# Reshaping a minibinder interface against a colicin transporter

The target is a protein from Enterobacteriaceae annotated as a colicin transporter; the sequence used may represent a single domain. The binding site comprises its N-terminal segment, the helix that follows, and a strand near the C-terminus.

Target sequence: MKLSPKAAIEVCEEATRRGIFISVIEAGYWHNPGFQTDMHHRWDSKTRLEREGNFKKNNELAIENIDEDTSEGYTAFIITIVNI

Starting minibinder, 93 residues: MKVEILDIYEVDEDGRYLSAVVKVGDFILEIIIDVKNAKKFYIGDYDGNYIDPEDAVELFKAMIAVKDKLVGGKTSYKSLQEFKGKVLEVDVD

Predicted structure:
């Protein structure tokens, strides 16, 4: 799913409600039409938090990444998840 | 909610990553499943839709429910092919 910034945040919040880890976030641009990926702007889940089962903290960091990337002008996000 | 399994295919030559192409309302999405780590899956758009907040959480819930119906004890190309062309009823609550 190519998600708007707000949609990406809401997906992260729903993942937390379900006990699901956000694993990867890839930032890019939606040019209407067309998605342009920035292969150098990728966020990965924290290995320590995955080992501890701390999806709440991990997904908080994912949201912080989305907010930071949004402030830098990224308009679209692709999210990969790990289901517990 | 009703979802339709349009296609199942192997993403890579080794068959480690499998794709299920899924129609949910007006959206065509895909689920990529790592058969070596069935706890991991990727939800992509198949036809290039940009997803706004009003649709995103419901689509996410639907795709999780679809993944849970597709992924069992033995997840393989053969097992997923049994779903091709089927309409599934999923709970998004």
């Amino acid at each position: 799913m190519k998600l708007s910034p707000k949609a990406a945040i809401e997906v992260c919040e729903e993942a937390t409600r379900r006990g699901i880890f956000i694993s990867v976030i890839e930032a890019g641009y939606w040019h209407n039409p067309g998605f342009q990926t920035d292969m150098h702007h990728r966020w990965d889940s924290k290995t320590r938090l995955e080992r501890e089962g701390n999806f709440k903290k991990n997904n908080e960091l994912a949201i912080e990444n989305i907010d930071e990337d949004t402030s830098e002008g990224y308009t679209a996000f692709i999210i990969t998840i790990v289901n517990i | 909610m009703k979802v339709e399994i349009l296609d199942i295919y192997e993403v890579d030559e080794d068959g480690r990553y499998l794709s299920a192409v899924v129609k949910v309302g007006d959206f065509i999405l895909e689920i990529i499943i790592d058969v070596k780590n069935a706890k991991k899956f990727y939800i992509g758009d198949y036809d290039g839709n940009y997803i706004d907040p009003e649709d995103a959480v419901e689509l996410f819930k639907a795709m999780i429910a679809v993944k849970d119906k597709l992924v069992g004890g033995k997840t393989s190309y053969k097992s997923l092919q049994e779903f091709k062309g089927k309409v599934l009823e999923v709970d998004v609550d």

Initially, the binder's fourth strand lies against target Thr80 to Val82 and reaches target Met1 and Lys2. The following binder loop runs along the target's N-terminus, and the binder's first helix meets the target helix. Every structure and binding effect described here is a computational prediction rather than a measurement. Each variant carries one or more swaps made in the template, meaning the best binder so far.

## 1. Position 50

Swapping tyrosine 50 to phenylalanine leaves predicted binding unchanged. Either ring in this loop touches target Ser4, Trp30 and Ala76. Losing the hydroxyl removes a hydrogen bond to the target's Thr75 backbone, perhaps offset by new contact with its Lys2 and Leu3. The starting design remains the template.

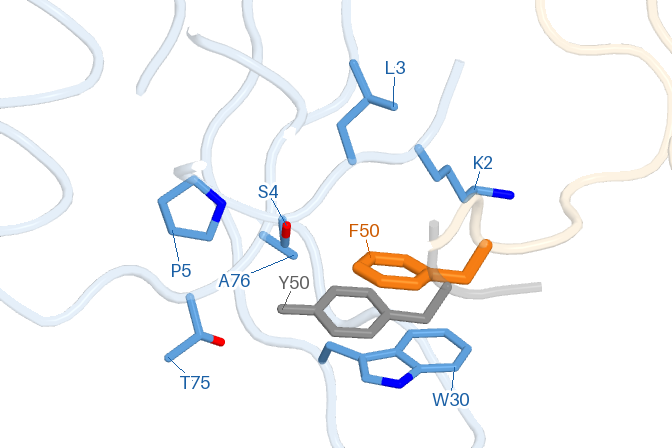
Tyrosine 50 (gray) to phenylalanine (orange), with target residues including Ser4, Trp30 and Thr75 in blue. Dashes in these pictures mark polar contacts in a single prediction; the discussion ignores those that don't recur across predictions.

## 2. Positions 29, 50 and 60

Together, leucine 29 to phenylalanine, tyrosine 50 to aspartate and phenylalanine 60 to leucine weaken the modelled interaction. Phe29, in the third strand, hardly reaches target Met1; Asp50 retains only target Trp30; and helical Leu60 loses target Val11 and Ala15. Reduced nonpolar coverage is a plausible cause, but no single swap can be blamed.

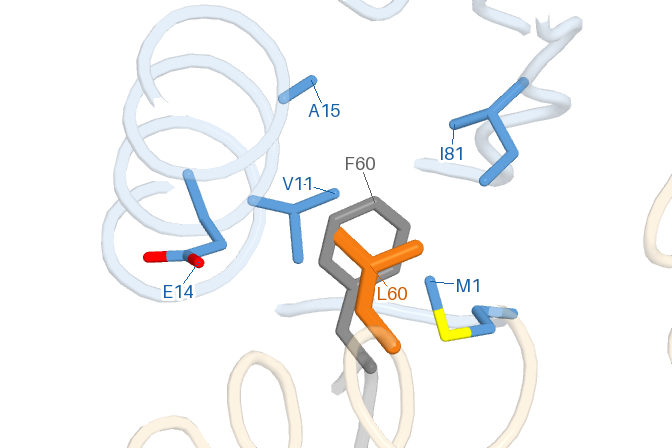
Phenylalanine 60 to leucine, with target Val11, Glu14, Ala15 and Ile81.

## 3. Positions 29, 51 and 53

Combining leucine 29 to phenylalanine, isoleucine 51 to lysine and proline 53 to isoleucine is predicted to be harmless. Phe29 keeps target Met1, Lys51 gives up the hold on target Met1 to Ser4, and Ile53 trades target Lys6 and Ala7 for Leu3. The contacts do not explain why so much loss is tolerated. The template stays.

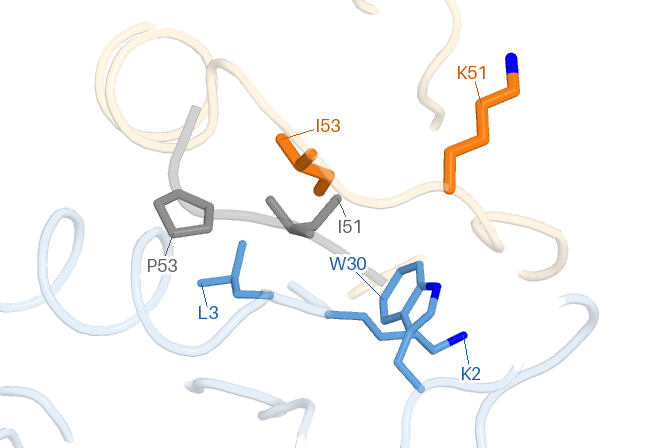
Isoleucine 51 to lysine and proline 53 to isoleucine near target Lys2, Leu3 and Trp30, with the old binder overlaid on the new pose.

## 4. Positions 43, 48 and 52

With isoleucine 43 to leucine, glycine 48 to asparagine and aspartate 52 to glutamate, predicted binding is improved. Leu43 still touches target Met1, though without the backbone hydrogen bond. In the loop, previously marginal positions engage: Asn48 hydrogen-bonds to target Lys2 and rests against target Trp30, while the longer Glu52 hydrogen-bonds to target Ser4. These polar additions may explain the gain, and all three swaps enter the template.

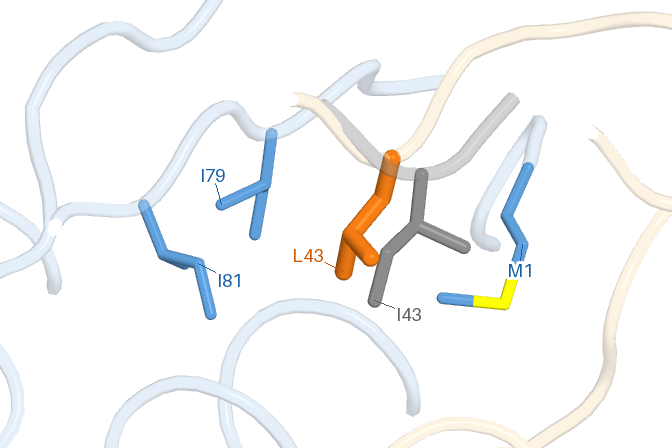
Isoleucine 43 to leucine, with target Met1, Ile79 and Ile81.

## 5. Positions 50, 52 and 67

The variant with tyrosine 50 to leucine, glutamate 52 to methionine and lysine 67 to arginine ties with the template in silico and is set aside. Hydrogen bonds to target Thr75 and Ser4 disappear, but Leu50 still covers target Trp30, and both it and Met52 touch target Ser4. Nonpolar contact may compensate here. Arg67 finds no stable partner.

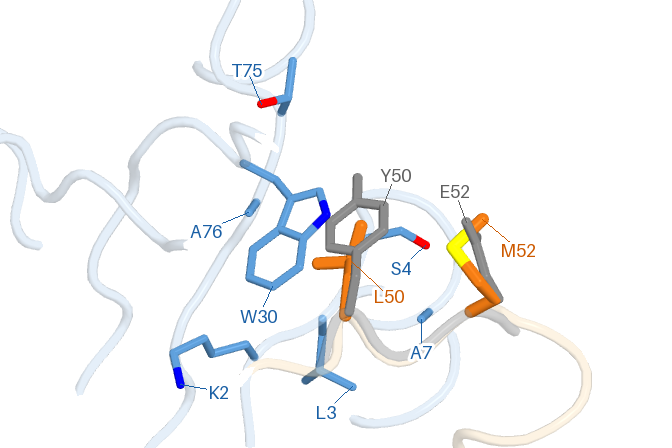
Tyrosine 50 to leucine and glutamate 52 to methionine, around target Ser4 and Trp30.

## 6. Position 43

Reverting leucine 43 to isoleucine leaves the modelled interaction about as strong. Both isomers touch target Met1, and isoleucine restores the backbone hydrogen bond to it. This suggests that variant 4 owes its gain to Asn48, Glu52 or both. The template keeps leucine.

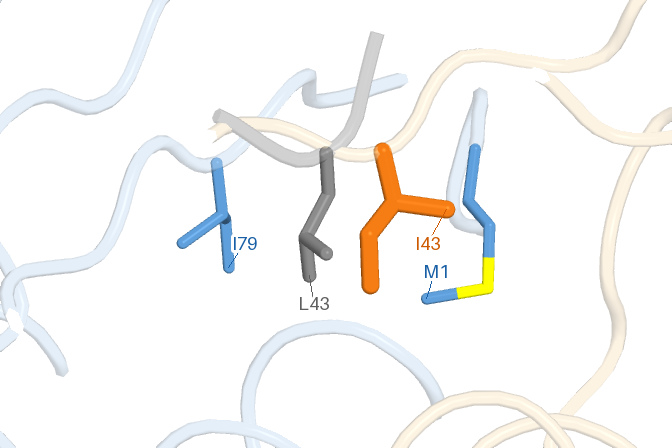
Leucine 43 to isoleucine, beside target Met1 and Ile79.

## 7. Position 42

Changing tyrosine 42 to arginine makes the modelled interaction stronger. Tyrosine at this strand position touches only target Thr80. Arginine keeps that contact, adds target Ile78 and forms a salt bridge with target Glu26, its long chain and positive tip apparently suiting this surface. Binder Leu43 also gains a backbone hydrogen bond to target Ile79. Arg42 is carried forward.

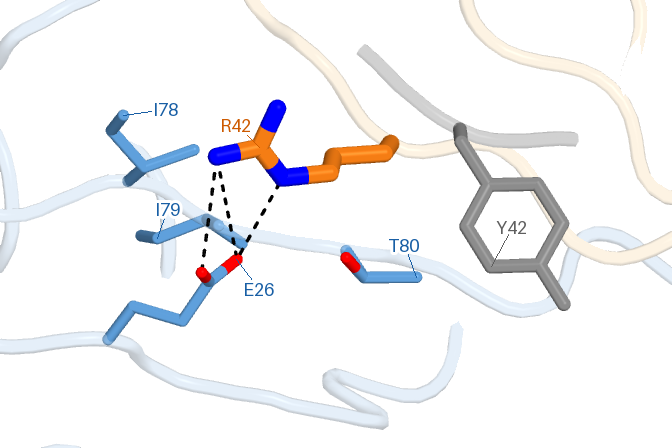
Tyrosine 42 to arginine, with target Glu26, Ile78 and Thr80.

## 8. Position 51

The swap of isoleucine 51 to tryptophan is predicted to be very harmful. Backbone hydrogen bonds to target Lys2 and Ser4 survive, but close packing along target Met1 to Leu3 shrinks to Met1 alone. The bulky indole may displace neighbouring parts of the binder, since Leu43 also loses its bond to target Ile79.

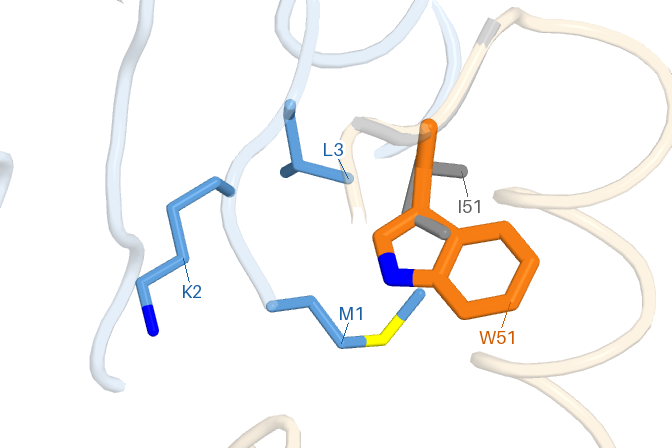
Isoleucine 51 to tryptophan, alongside target Met1, Lys2 and Leu3.

## 9. Position 51

Changing isoleucine 51 to aspartate sharply reduces predicted binding. The residue leaves the target's N-terminus and hydrogen-bonds to target Asn32 instead. A short carboxylate is probably a poor partner for the nonpolar Met1 and Leu3 of the target, although variant 3 shows that a charged residue here can be tolerated in another context.

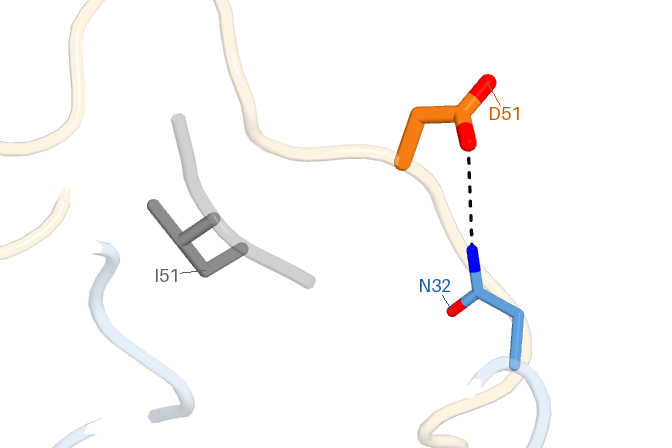
Isoleucine 51 to aspartate near target Asn32, with the old binder overlaid on the new pose.

## 10. Position 29

With leucine 29 to tryptophan, the variant comes out far behind in the prediction. Trp29 still touches target Met1, but binder Met63 no longer does, and binder Leu43 loses its bond to target Ile79. The large ring may crowd the side chains that surround the target's first residue.

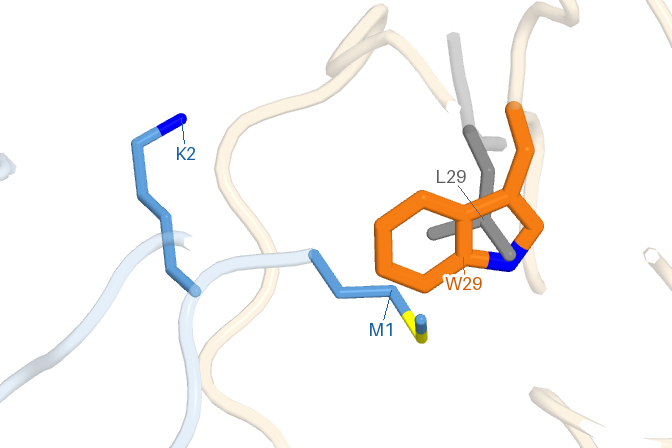
Leucine 29 to tryptophan, beside target Met1 and Lys2.

## 11. Position 29

Swapping leucine 29 to serine weakens the modelled interaction. The small polar side chain only grazes target Met1, and binder Met63 loses that contact too. Read with variant 10, this suggests a preference for a hydrophobic residue of moderate size.

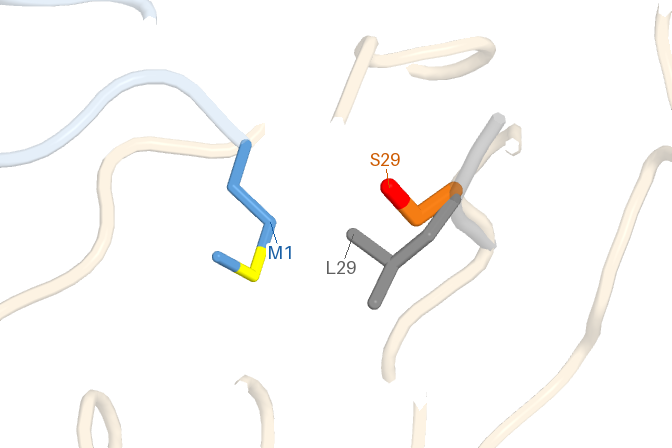
Leucine 29 to serine, beside target Met1.

## 12. Position 40

Exchanging lysine 40 to arginine makes no clear difference to predicted binding. Both long side chains extend from the strand across target Thr80 and Val82. Arginine adds a hydrogen bond to target Ser23, while binder Asn48 loses one to the backbone of target Gly34. Lysine stays in the template.

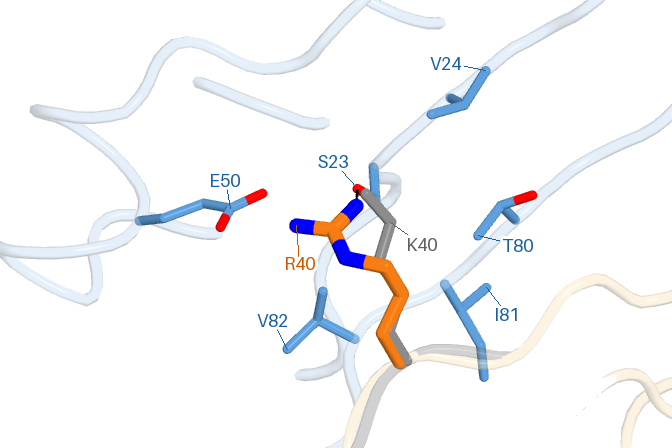
Lysine 40 to arginine, with target Ser23, Thr80 and Val82.

## 13. Position 60

The phenylalanine 60 to tyrosine variant underperforms badly in silico. The ring keeps target Val11, Glu14, Ala15 and Ile81 but loses target Met1. A likely cost is burial of the new hydroxyl in a largely nonpolar patch, where it sheds water without gaining a hydrogen-bond partner.

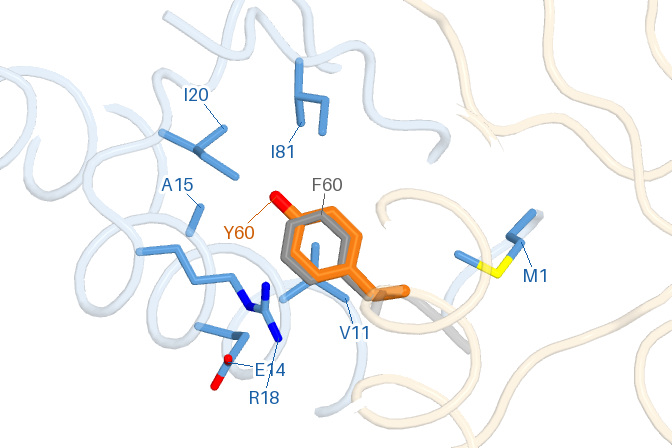
Phenylalanine 60 to tyrosine, among target Met1, Val11, Ala15 and Ile81.

## 14. Positions 29, 44 and 64

When leucine 29 to methionine, glycine 44 to valine and isoleucine 64 to tyrosine are combined, the modelled interaction gets much weaker. Met29 retains target Met1, but Val44 loses the backbone hydrogen bond that glycine makes to it. In the helix, Tyr64 trades contact with target Ile81 for a hydrogen bond to target Asn83. Branched valine may obstruct the strand's approach, though its effect is not isolated.

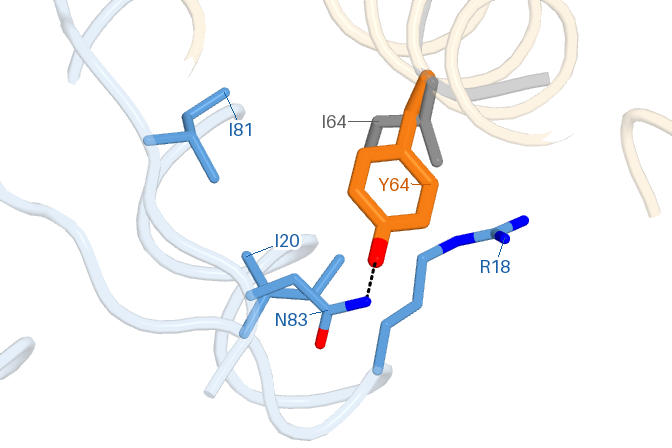
Isoleucine 64 to tyrosine, with target Ile20, Ile81 and Asn83.

## 15. Position 41

Swapping phenylalanine 41 to valine is predicted to be helpful. This strand residue keeps its backbone hydrogen bond to target Ile81 but loses its packing there. Elsewhere, hydrogen bonds appear from binder Asn48 to target Trp30 and from binder Asp68 to target Asn83. The local contacts do not explain the gain; perhaps a smaller, strand-favoring residue lets the binder settle better. Val41 joins the template.

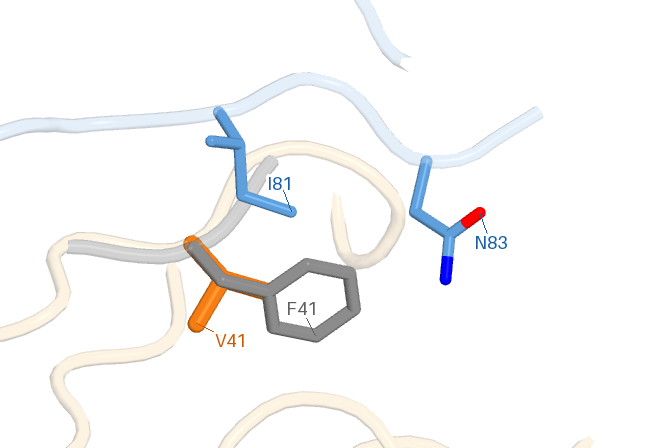
Phenylalanine 41 to valine, near target Ile81 and Asn83.

## 16. Position 51

Shortening isoleucine 51 to valine leaves predicted binding essentially unchanged. Valine preserves contact with target Met1 and Leu3 and the backbone bonds to target Lys2 and Ser4, so a smaller branched hydrophobe appears sufficient. The template retains isoleucine.

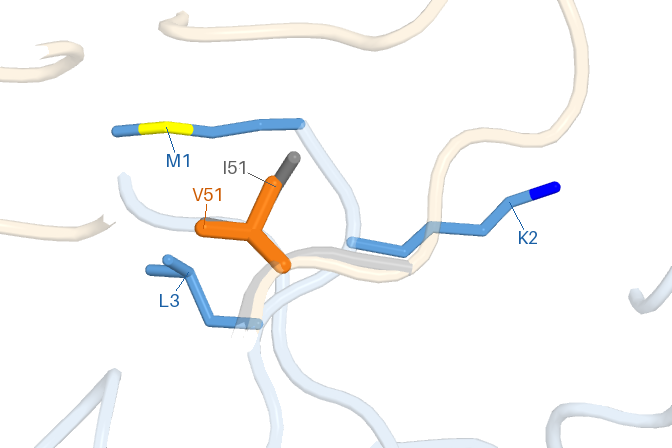
Isoleucine 51 to valine, alongside target Met1, Lys2 and Leu3.

## 17. Positions 39, 42 and 53

A variant carrying lysine 39 to serine, arginine 42 to tyrosine and proline 53 to serine falls far behind in the prediction. Ser39 keeps the backbone bond to target Asn83, and Ser53 replaces packing against target Ala7 with a hydrogen bond to its backbone. Tyr42 forfeits the salt bridge to target Glu26 and contact with target Ile78. Variant 7 makes this reversal a likely contributor, without clearing the other swaps.

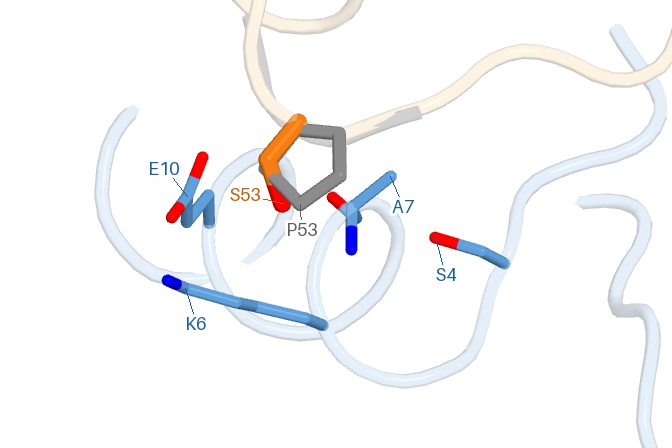
Proline 53 to serine, with target Lys6, Ala7 and Glu10.

## 18. Position 40

Changing lysine 40 to isoleucine greatly reduces predicted binding. Its contacts shift from target Thr80 and Val82 to Ile81 and Ile84, while binder Lys39 and Val41 lose their backbone bonds to target Asn83 and Ile81. The short, branched side chain seems to upset the strand pairing that both lysine and arginine support.

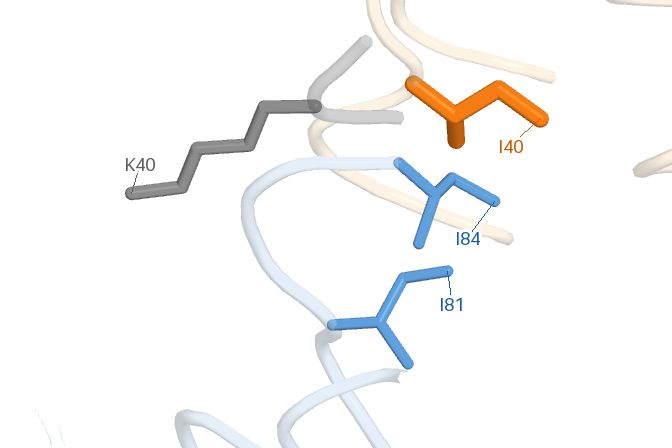
Lysine 40 to isoleucine near target Ile81 and Ile84, with the old binder overlaid on the new pose.

## 19. Position 49

The swap of asparagine 49 to glutamine is predicted to be neutral and is not kept. Either amide in this loop only brushes target Lys2 and Trp30, consistent with a peripheral position. Binder Asn48 loses its hydrogen bond to target Trp30 at no evident cost.

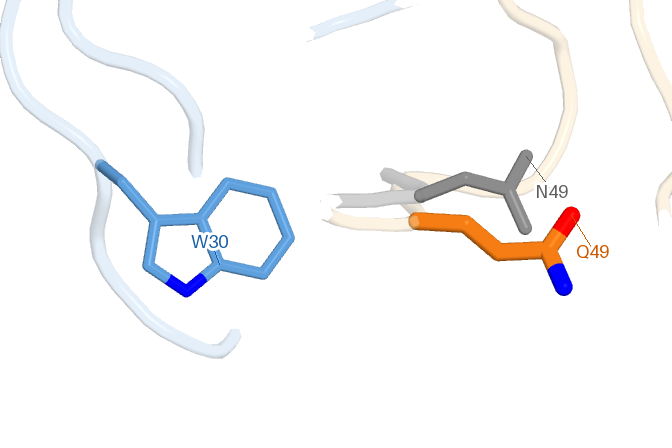
Asparagine 49 to glutamine, near target Trp30.

## The resulting design

The best design is variant 15, which far outperforms the starting binder in silico and has a confidently predicted interface. It carries Val41, Arg42, Leu43, Asn48 and Glu52.

Final sequence: MKVEILDIYEVDEDGRYLSAVVKVGDFILEIIIDVKNAKKVRLGDYDNNYIEPEDAVELFKAMIAVKDKLVGGKTSYKSLQEFKGKVLEVDVD

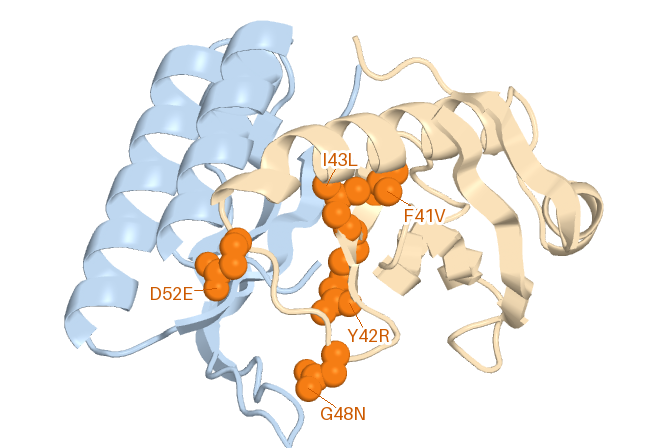
The final complex, with the target in pale blue, the binder in pale orange and side chains that differ from the start as orange spheres.

## What the target wants from a binder

The predictions favor a binder strand, around positions 39 to 44, whose backbone pairs with target Asn83, Ile81, Ile79 and Met1. Along it, they prefer lysine or arginine at 40, valine over phenylalanine at 41, and arginine at 42 to meet target Glu26.

Around target Met1, the favored binder side chains are moderately sized hydrophobes: leucine at 29, leucine or isoleucine at 43, and isoleucine or valine at 51. Binder Phe60 suits the nonpolar patch at target Val11 and Ala15. In the binder loop, Asn48 and Glu52 are favored jointly and offer hydrogen bonds to target Lys2 and Ser4, while positions 49, 50 and 52 accept some variation.

The predictions argue against tryptophan at binder positions 29 or 51, serine at 29, aspartate at 51, tyrosine at 60 and isoleucine at 40. Binder Gly44 is probably best retained, although that evidence comes only from a combined variant.